# A nanobody against a Helicobacter pametensis DUF448 protein

The target is a DUF448 domain-containing protein from Helicobacter pametensis.

Target sequence: MADFEKMHSLASAKSIRMCVVCRNRFVQKDLLRLSMRGDGLKVFDGYGRSFYLCPECLKNPKSEDRLAKIKKFDAQARHQMKEIIVLWESRSRNLLQS

Starting nanobody, numbered sequentially along the chain: QVQLQESGGGSVQAGGSLRLSCVASGSTSPFLMMDWYRQAPGKQRELVAGILFNIITAYGDFVKGRFTISRDNAKNTVYLQMDSLKPEDTAVYYCAAVRRKNPSTLQSYWGHGTQVTVSS

This is the structural model for those sequences.
């Protein structure tokens, strides 16, 4: 009984995925699931190929170069990642105000 | 047509709580960022809370642990739980969101705002 419940709990509760940059393993809910398509970098919406990125690697400026190398991201994808991070970092100055 | 609709504002006594909601509609893709801003009369609009990629959060310094931003699983609704409210929290609260419109363009959207009034 206990072993069966433990097995079911593990199977249903934890999906382990790897951050594409640091290669560390995380519970899936703690990772960003992103996609890169013709219309740009997006949060995964169930469509197309996706990859996982941990929050620490997202905030690390060096991750842009690694993503380009690892996932065949072109200069556009690298720019889009930087653009989003810069926008996020500068929000304390109310840059989203018109 | 992306539209953001705030709700949950109102009047409350100091020390009380309110929960703001913002529902986004008309987008064919998930938002990269969703935020709450506020503006009191005569003051500059300021960041209250934000969430990036549904995981990373940030709060204005004045929040000091009293407010919590969250999203529901649908990704198009963001909440702001406001506890231990003070008269200085009185303001119009705005929802804002950012999405990628096309490969070269990030686009911002703003709601109409909801009034929060905290009485001493």
């Amino acid at each position: 009984m206990a072993d069966f419940e433990k097995m079911h709990s593990l199977a249903s509760a934890k999906s382990i995925r790897m951050c594409v940059v640091c290669r560390n393993r995380f519970v899936q809910k703690d990772l960003l699931r992103l996609s890169m398509r013709g219309d740009g970098l997006k949060v995964f919406d169930g469509y197309g190929r996706s990859f996982y990125l941990c929050p620490e690697c997202l905030k690390n400026p060096k991750s842009e170069d690694r993503l380009a190398k690892i996932k065949k991201f072109d200069a556009q994808a690298r720019h889009q990642m930087k653009e989003i991070i810069v926008l996020w970092e500068s929000r304390s100055r109310n840059l989203l105000q018109s | 047509q992306v539209q953001l609709q705030e709700s949950g504002g109102g009047s409350v006594q100091a020390g009380g709580s309110l929960r703001l909601s913002c529902v986004a509609s008309g987008s064919t893709s998930p938002f990269l960022m969703m935020d709450w801003y506020r503006q009191a009369p005569g003051k500059q609009r300021e960041l209250v809370a934000g969430i990036l990629f549904n995981i990373i959060t940030a709060y204005g310094d004045f929040v000091k642990g009293r407010f919590t931003i969250s999203r529901d699983n649908a990704k198009n609704t963001v909440y702001l739980q406001m506890d231990s409210l003070k008269p200085e929290d009185t303001a119009v609260y705005y929802c804002a969101a950012v999405r990628r419109k096309n490969p070269s363009t990030l686009q911002s959207y703003w709601g109409h705002g909801t009034q929060v009034t905290v009485s001493s």

All structures and effects described here were predicted by a model, and none was measured.

## The CDR2 and CDR3 loops

The mutant N54F/S108F was far less likely to bind than the starting baseline, by the model. Binder N54, in CDR2, had only grazed target V43, and S108, in CDR3, had no lasting contact. With bulky aromatic rings replacing both small polar groups, the nanobody could not be placed reliably, leaving the cause unclear.

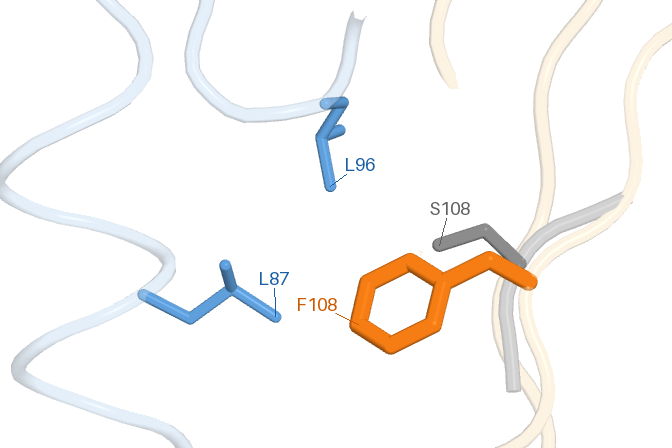
S108F near target L87 and L96, with the mutant laid onto the earlier pose; old side chains are gray, new ones orange and target residues blue. In every panel, a dashed line is a polar contact in that particular model; some don't hold up in repeat predictions, and the text doesn't count them.

R100V/K101R, in CDR3, strengthened the modelled interaction and became the baseline. Binder R100 had lain against target G40 and Q80 and formed a salt bridge with E83; valine kept only Q80. Neither residue at binder position 101 held a steady contact. Meanwhile binder L32 reached target L41, and binder N54 settled against target L32 and hydrogen-bonded to the backbone of L31. These gains may have outweighed the lost salt bridge, though neither edit could be credited alone.

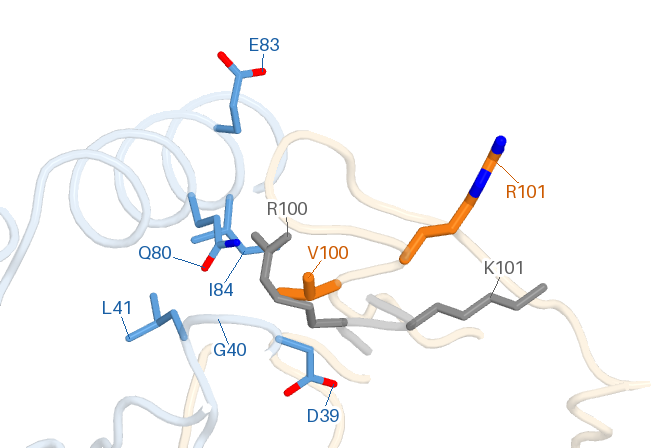
R100V/K101R with target D39, G40, L41, Q80, E83 and I84.

## CDR2 and the target's C-terminal region

G50T/F53N, in CDR2, was predicted to be harmless but no improvement, so the baseline stayed. Binder G50 had scarcely met target W88, whereas threonine reached L95. Binder F53 had sat among target L32, L34, L41, V43, L58, M81 and I84, and asparagine merely brushed V43. Giving up so much hydrophobic contact would ordinarily be costly. The threonine may have compensated, as may binder L32, which moved onto target L32 and V43.

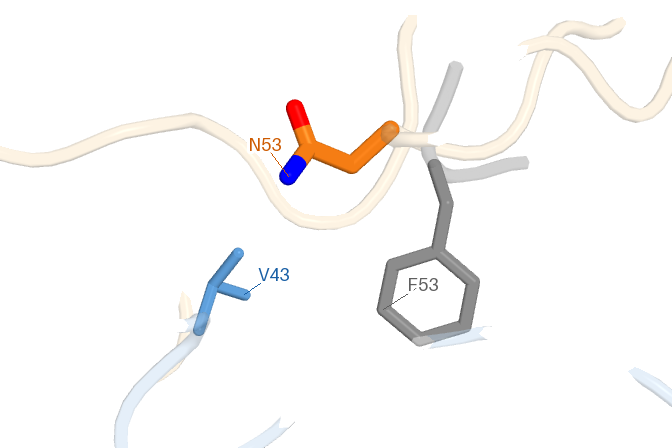
F53N beside target V43, with the old binder laid onto the new pose.

G50T/A58E was expected to reduce affinity sharply and was dropped. Binder A58, in CDR2, had rested against target W88, L95 and Q97, and the mutant had no dependable pose. Since G50T had just been tolerated with another partner, suspicion fell on the glutamate, whose charge would be costly to bury beside tryptophan and leucine.

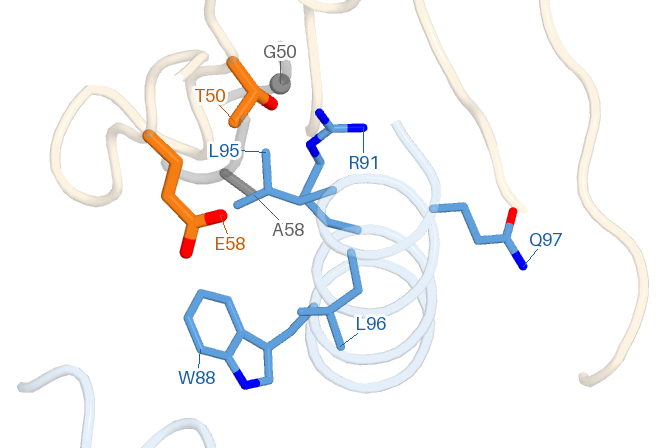
A58E/G50T with target W88, R91, L95, L96 and Q97.

With I56L/A58E, the modelled interaction was weaker than the baseline's. Binder position 56, in CDR2, exchanged target W88 for P55, L58 and K59. Binder E58 kept W88 and formed a salt bridge to target R91 and a hydrogen bond to S92, but lost L95 and Q97. Binder N54 also lost a hydrogen bond to the backbone of target R33. The new polar pairings apparently did not repay these losses.

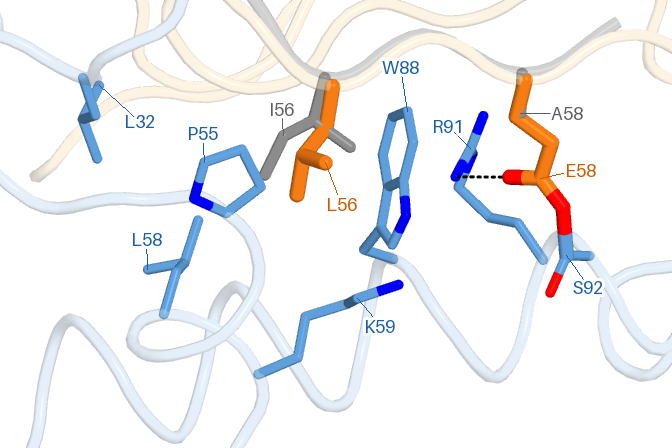
A58E/I56L with target L32, P55, L58, K59, W88, R91 and S92.

T57P/P103G was predicted to be very harmful. Binder T57, in CDR2, had hydrogen-bonded to target S98 through both backbone and side chain. Binder P103, in CDR3, had touched target Q76 and made a backbone hydrogen bond to Q80. Proline lacks both a hydroxyl and a backbone NH, while glycine loosens a loop. Either edit could explain why no reliable pose emerged.

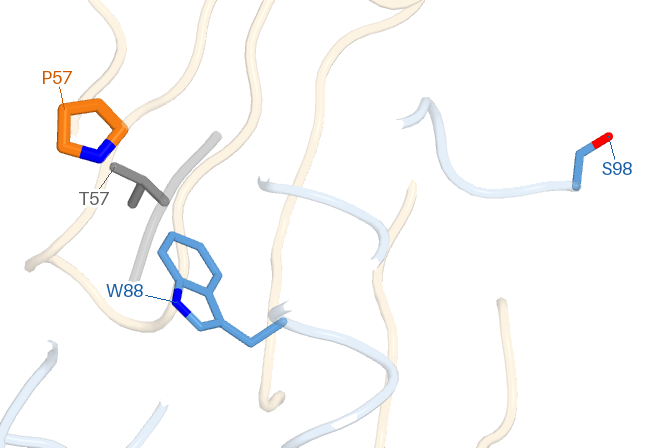
T57P with target W88 and S98.

## CDR1 and its neighbours

L32W/F53Y made binding far less likely, by the model. In CDR1, tryptophan kept the leucine's contacts with target L41, K42 and I84 and added L34 and V43. Binder Y53 hydrogen-bonded to the backbone of target R33 but retained only L32 and V43 of the phenylalanine's hydrophobic partners. Next door, binder N54 lost its hydrogen bonds to the target backbone. The two enlarged side chains may have competed for one patch and displaced CDR2.

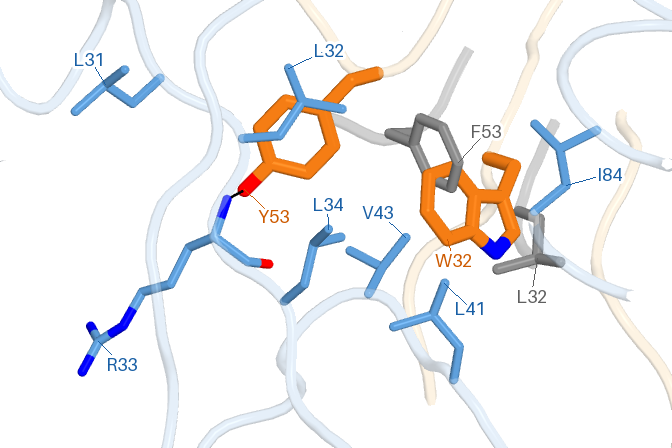
F53Y/L32W with target L31, L32, R33, L34, L41, V43 and I84.

D35T/T57S also greatly weakened the modelled interaction, and no pose could be trusted. Binder D35, in CDR1, had formed a salt bridge with target R91, which neutral threonine cannot reproduce. Serine kept the hydroxyl that binder T57 had offered to target S98. The lost charge therefore seemed the likelier cause, although it was never tested alone.

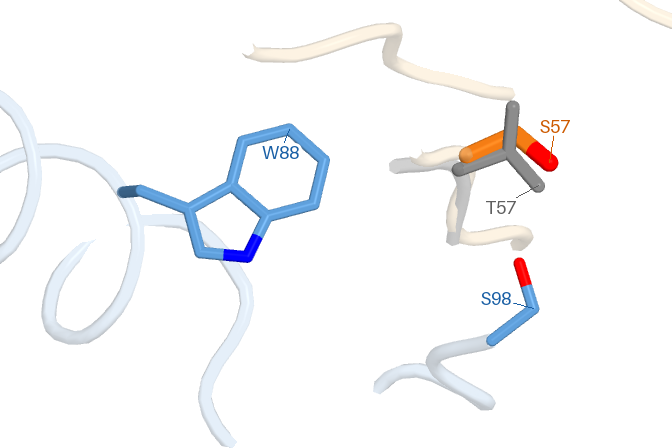
T57S near target W88 and S98, with the mutant laid onto the earlier pose.

I55V/V100R was expected to reduce affinity greatly. Binder I55, in CDR2, had covered target D30, L31, L32 and P55, but the shorter valine reached only L32. Binder R100 recovered target G40 and the salt bridge to E83, while binder L32 and N54 lost the contacts they had gained with R100V/K101R. The salt bridge did not rescue a mutant whose CDR2 had apparently loosened.

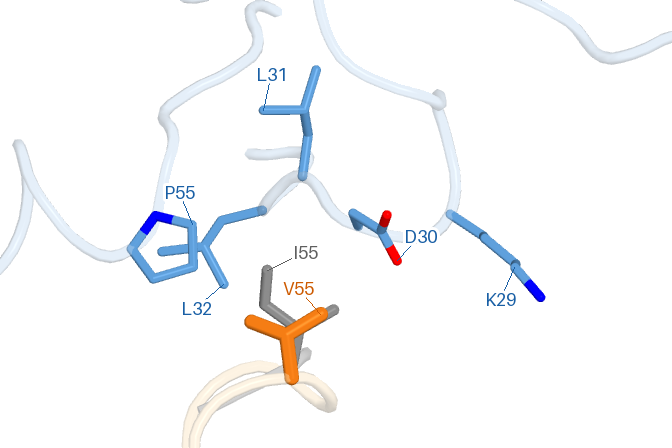
I55V with target K29, D30, L31, L32 and P55.

## The surface around target W88

G50T/I56L was predicted to be helpful and was carried forward as the baseline. Binder T50 lay against target W88 and R91, where glycine had offered almost nothing. Binder L56 kept W88 and extended to target P55 and K59. The pose shifted, bringing binder L52 onto target L58 and moving binder L32 from target L41 and K42 to L32 and V43. The pair probably filled the space around the tryptophan better. Both edits had earlier appeared in losing mutants with A58E, which further implicated that glutamate.

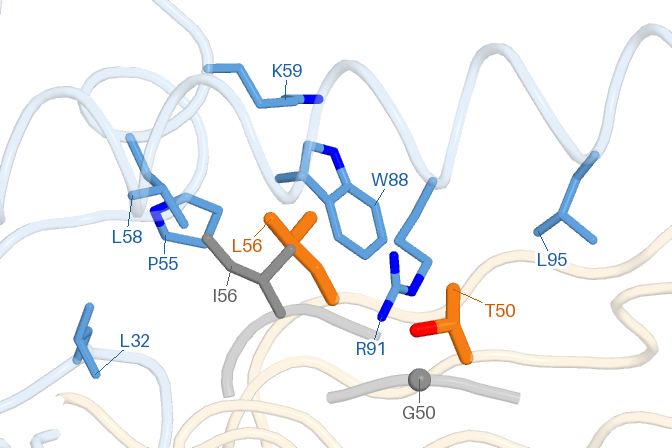
I56L/G50T with target L32, P55, L58, K59, W88, R91 and L95.

Against this new baseline, A58E/R99D was much less likely to bind, by the model. Binder E58 touched target W88, as alanine had, but found no partner for its charge. Binder position 99, in CDR3, had no steady contact before or after, yet nearby N102 lost its hold on target D39. Reversing the charge may have disturbed CDR3, adding to the probable cost of glutamate beside W88.

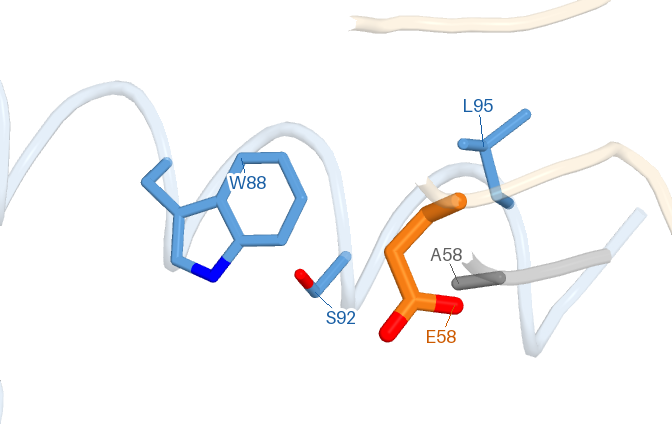
A58E with target W88, S92 and L95.

L56Y/T57F left the modelled interaction far weaker. Binder Y56 kept target W88 but traded P55 and K59 for F4 and L32. Binder T57 had only skimmed W88, whereas phenylalanine met target M7. These contacts belonged to a different pose, suggesting that the baseline arrangement could not accommodate the pair of rings.

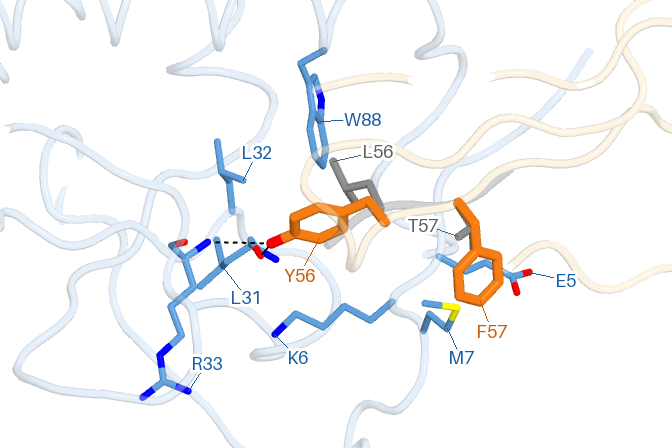
L56Y/T57F with target E5, K6, M7, L31, L32, R33 and W88, with the old binder laid onto the new pose.

L56F/Y59L was predicted to be strongly harmful. Binder F56 met target P55, K59 and W88, just as leucine had, and CDR2 position 59 remained at the fringe of target L95. However, binder I55 lost target P55 and binder A58 lost W88. The rigid ring may have pushed its neighbours away, though these modest changes did not fully explain so large an effect.

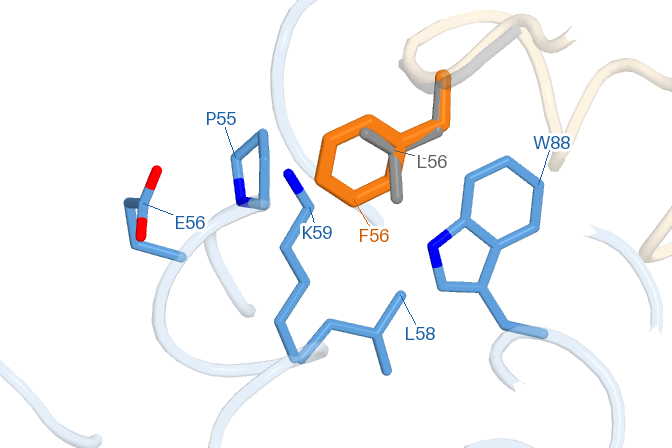
L56F with target P55, E56, L58, K59 and W88.

A large drop in affinity was expected for T50I/T57K. Binder I50 added target S92 and L95 to W88 and R91, while K57, like threonine, hardly reached W88. Binder A58 again lost W88, and binder N102 lost target D39. Isoleucine may have propped the surfaces apart, or lysine may have suited the loop poorly; the pair did not distinguish these possibilities.

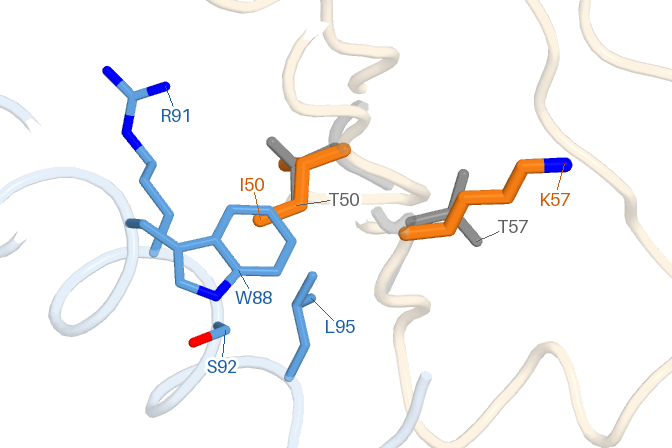
T50I/T57K with target W88, R91, S92 and L95.

I55V/T57P weakened the modelled interaction, and the baseline stood. Binder V55 held target D30 and L31 but lost L32 and P55, and P57 made no steady contact. As before, valine covered less of the target than isoleucine, although proline's restriction of the backbone could also have contributed.

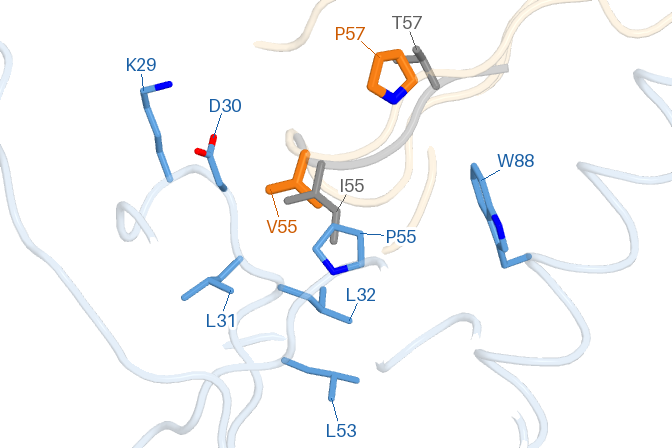
I55V/T57P with target K29, D30, L31, L32, L53, P55 and W88.

## CDR3 and the edges of the interface

F53N/V100R was expected to enhance affinity and became the baseline. By this stage binder F53 touched only target L32 and V43, and asparagine kept L32, so little was surrendered. Binder V100 had rested on target I84. Arginine instead lay along G40, L41 and Q80, hydrogen-bonded to the backbone of L41 and restored the salt bridge to E83. Binder L52 also gained target L32, and binder L56 gained target L58. Arginine had been replaced in one winning mutant and restored in another, so its value probably depended on the accompanying edits and the seating of CDR2.

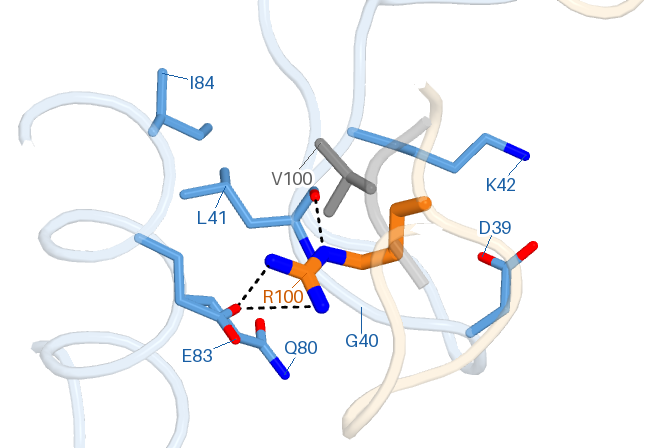
V100R with target D39, G40, L41, K42, Q80, E83 and I84.

Y59L/R101Q left predicted affinity about the same and was not adopted. Binder positions 59 and 101 only brushed target L95 and D39, respectively, both before and after, consistent with tolerant sites at the rim. This suggested that the earlier loss with L56F/Y59L owed more to the phenylalanine.

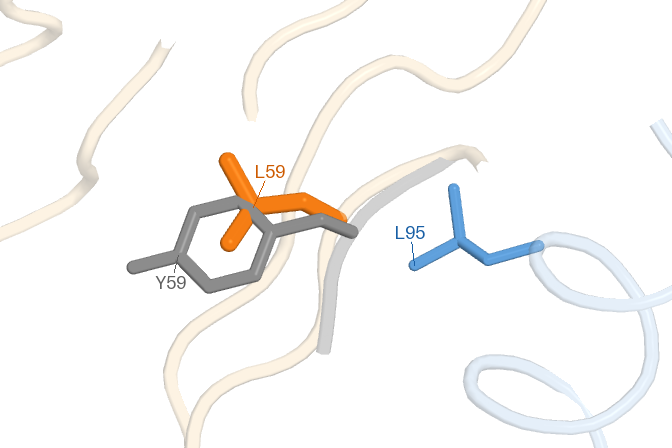
Y59L beside target L95.

## What the target wants from a binder

The best design overall carried G50T/F53N/I56L/K101R, with R100 back in place. It had a confidently modelled interface and was predicted to bind far better than the starting nanobody.

Final sequence: QVQLQESGGGSVQAGGSLRLSCVASGSTSPFLMMDWYRQAPGKQRELVATILNNILTAYGDFVKGRFTISRDNAKNTVYLQMDSLKPEDTAVYYCAAVRRRNPSTLQSYWGHGTQVTVSS

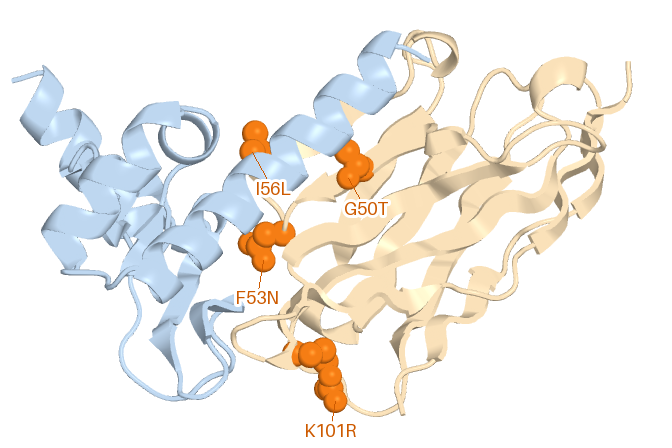
The whole final complex, with the target pale blue, the binder pale orange and side chains that differ from the start as orange spheres.

The predictions favor a close, mostly nonpolar fit around target W88, supplied by binder M33, T50, L52, L56 and A58. Threonine suited position 50, and a small uncharged side chain suited 58. Leucine at 56 linked W88 to target P55, L58 and K59. Beside it, binder I55 needed its full length, it appeared, to cover target D30, L31, L32 and P55. Binder L32 served the hydrophobic patch of target L32, V43 and I84, where a small polar residue sufficed at binder position 53.

The favored design also pairs binder D35 with target R91 and binder R100 with target E83, although the arginine's benefit depended on context. Binder positions 59 and 101 appeared tolerant.

The predictions argue against glutamate at binder position 58, valine at 55, and aromatic rings at 32 or 56. They also counsel caution with extra bulk at 50 and with replacing D35, N54, T57, R99 or P103. Because every edit came with a partner, the firmest warnings are those that recurred. Above all, they favor a well-seated CDR2 over any single new contact that displaces its neighbours.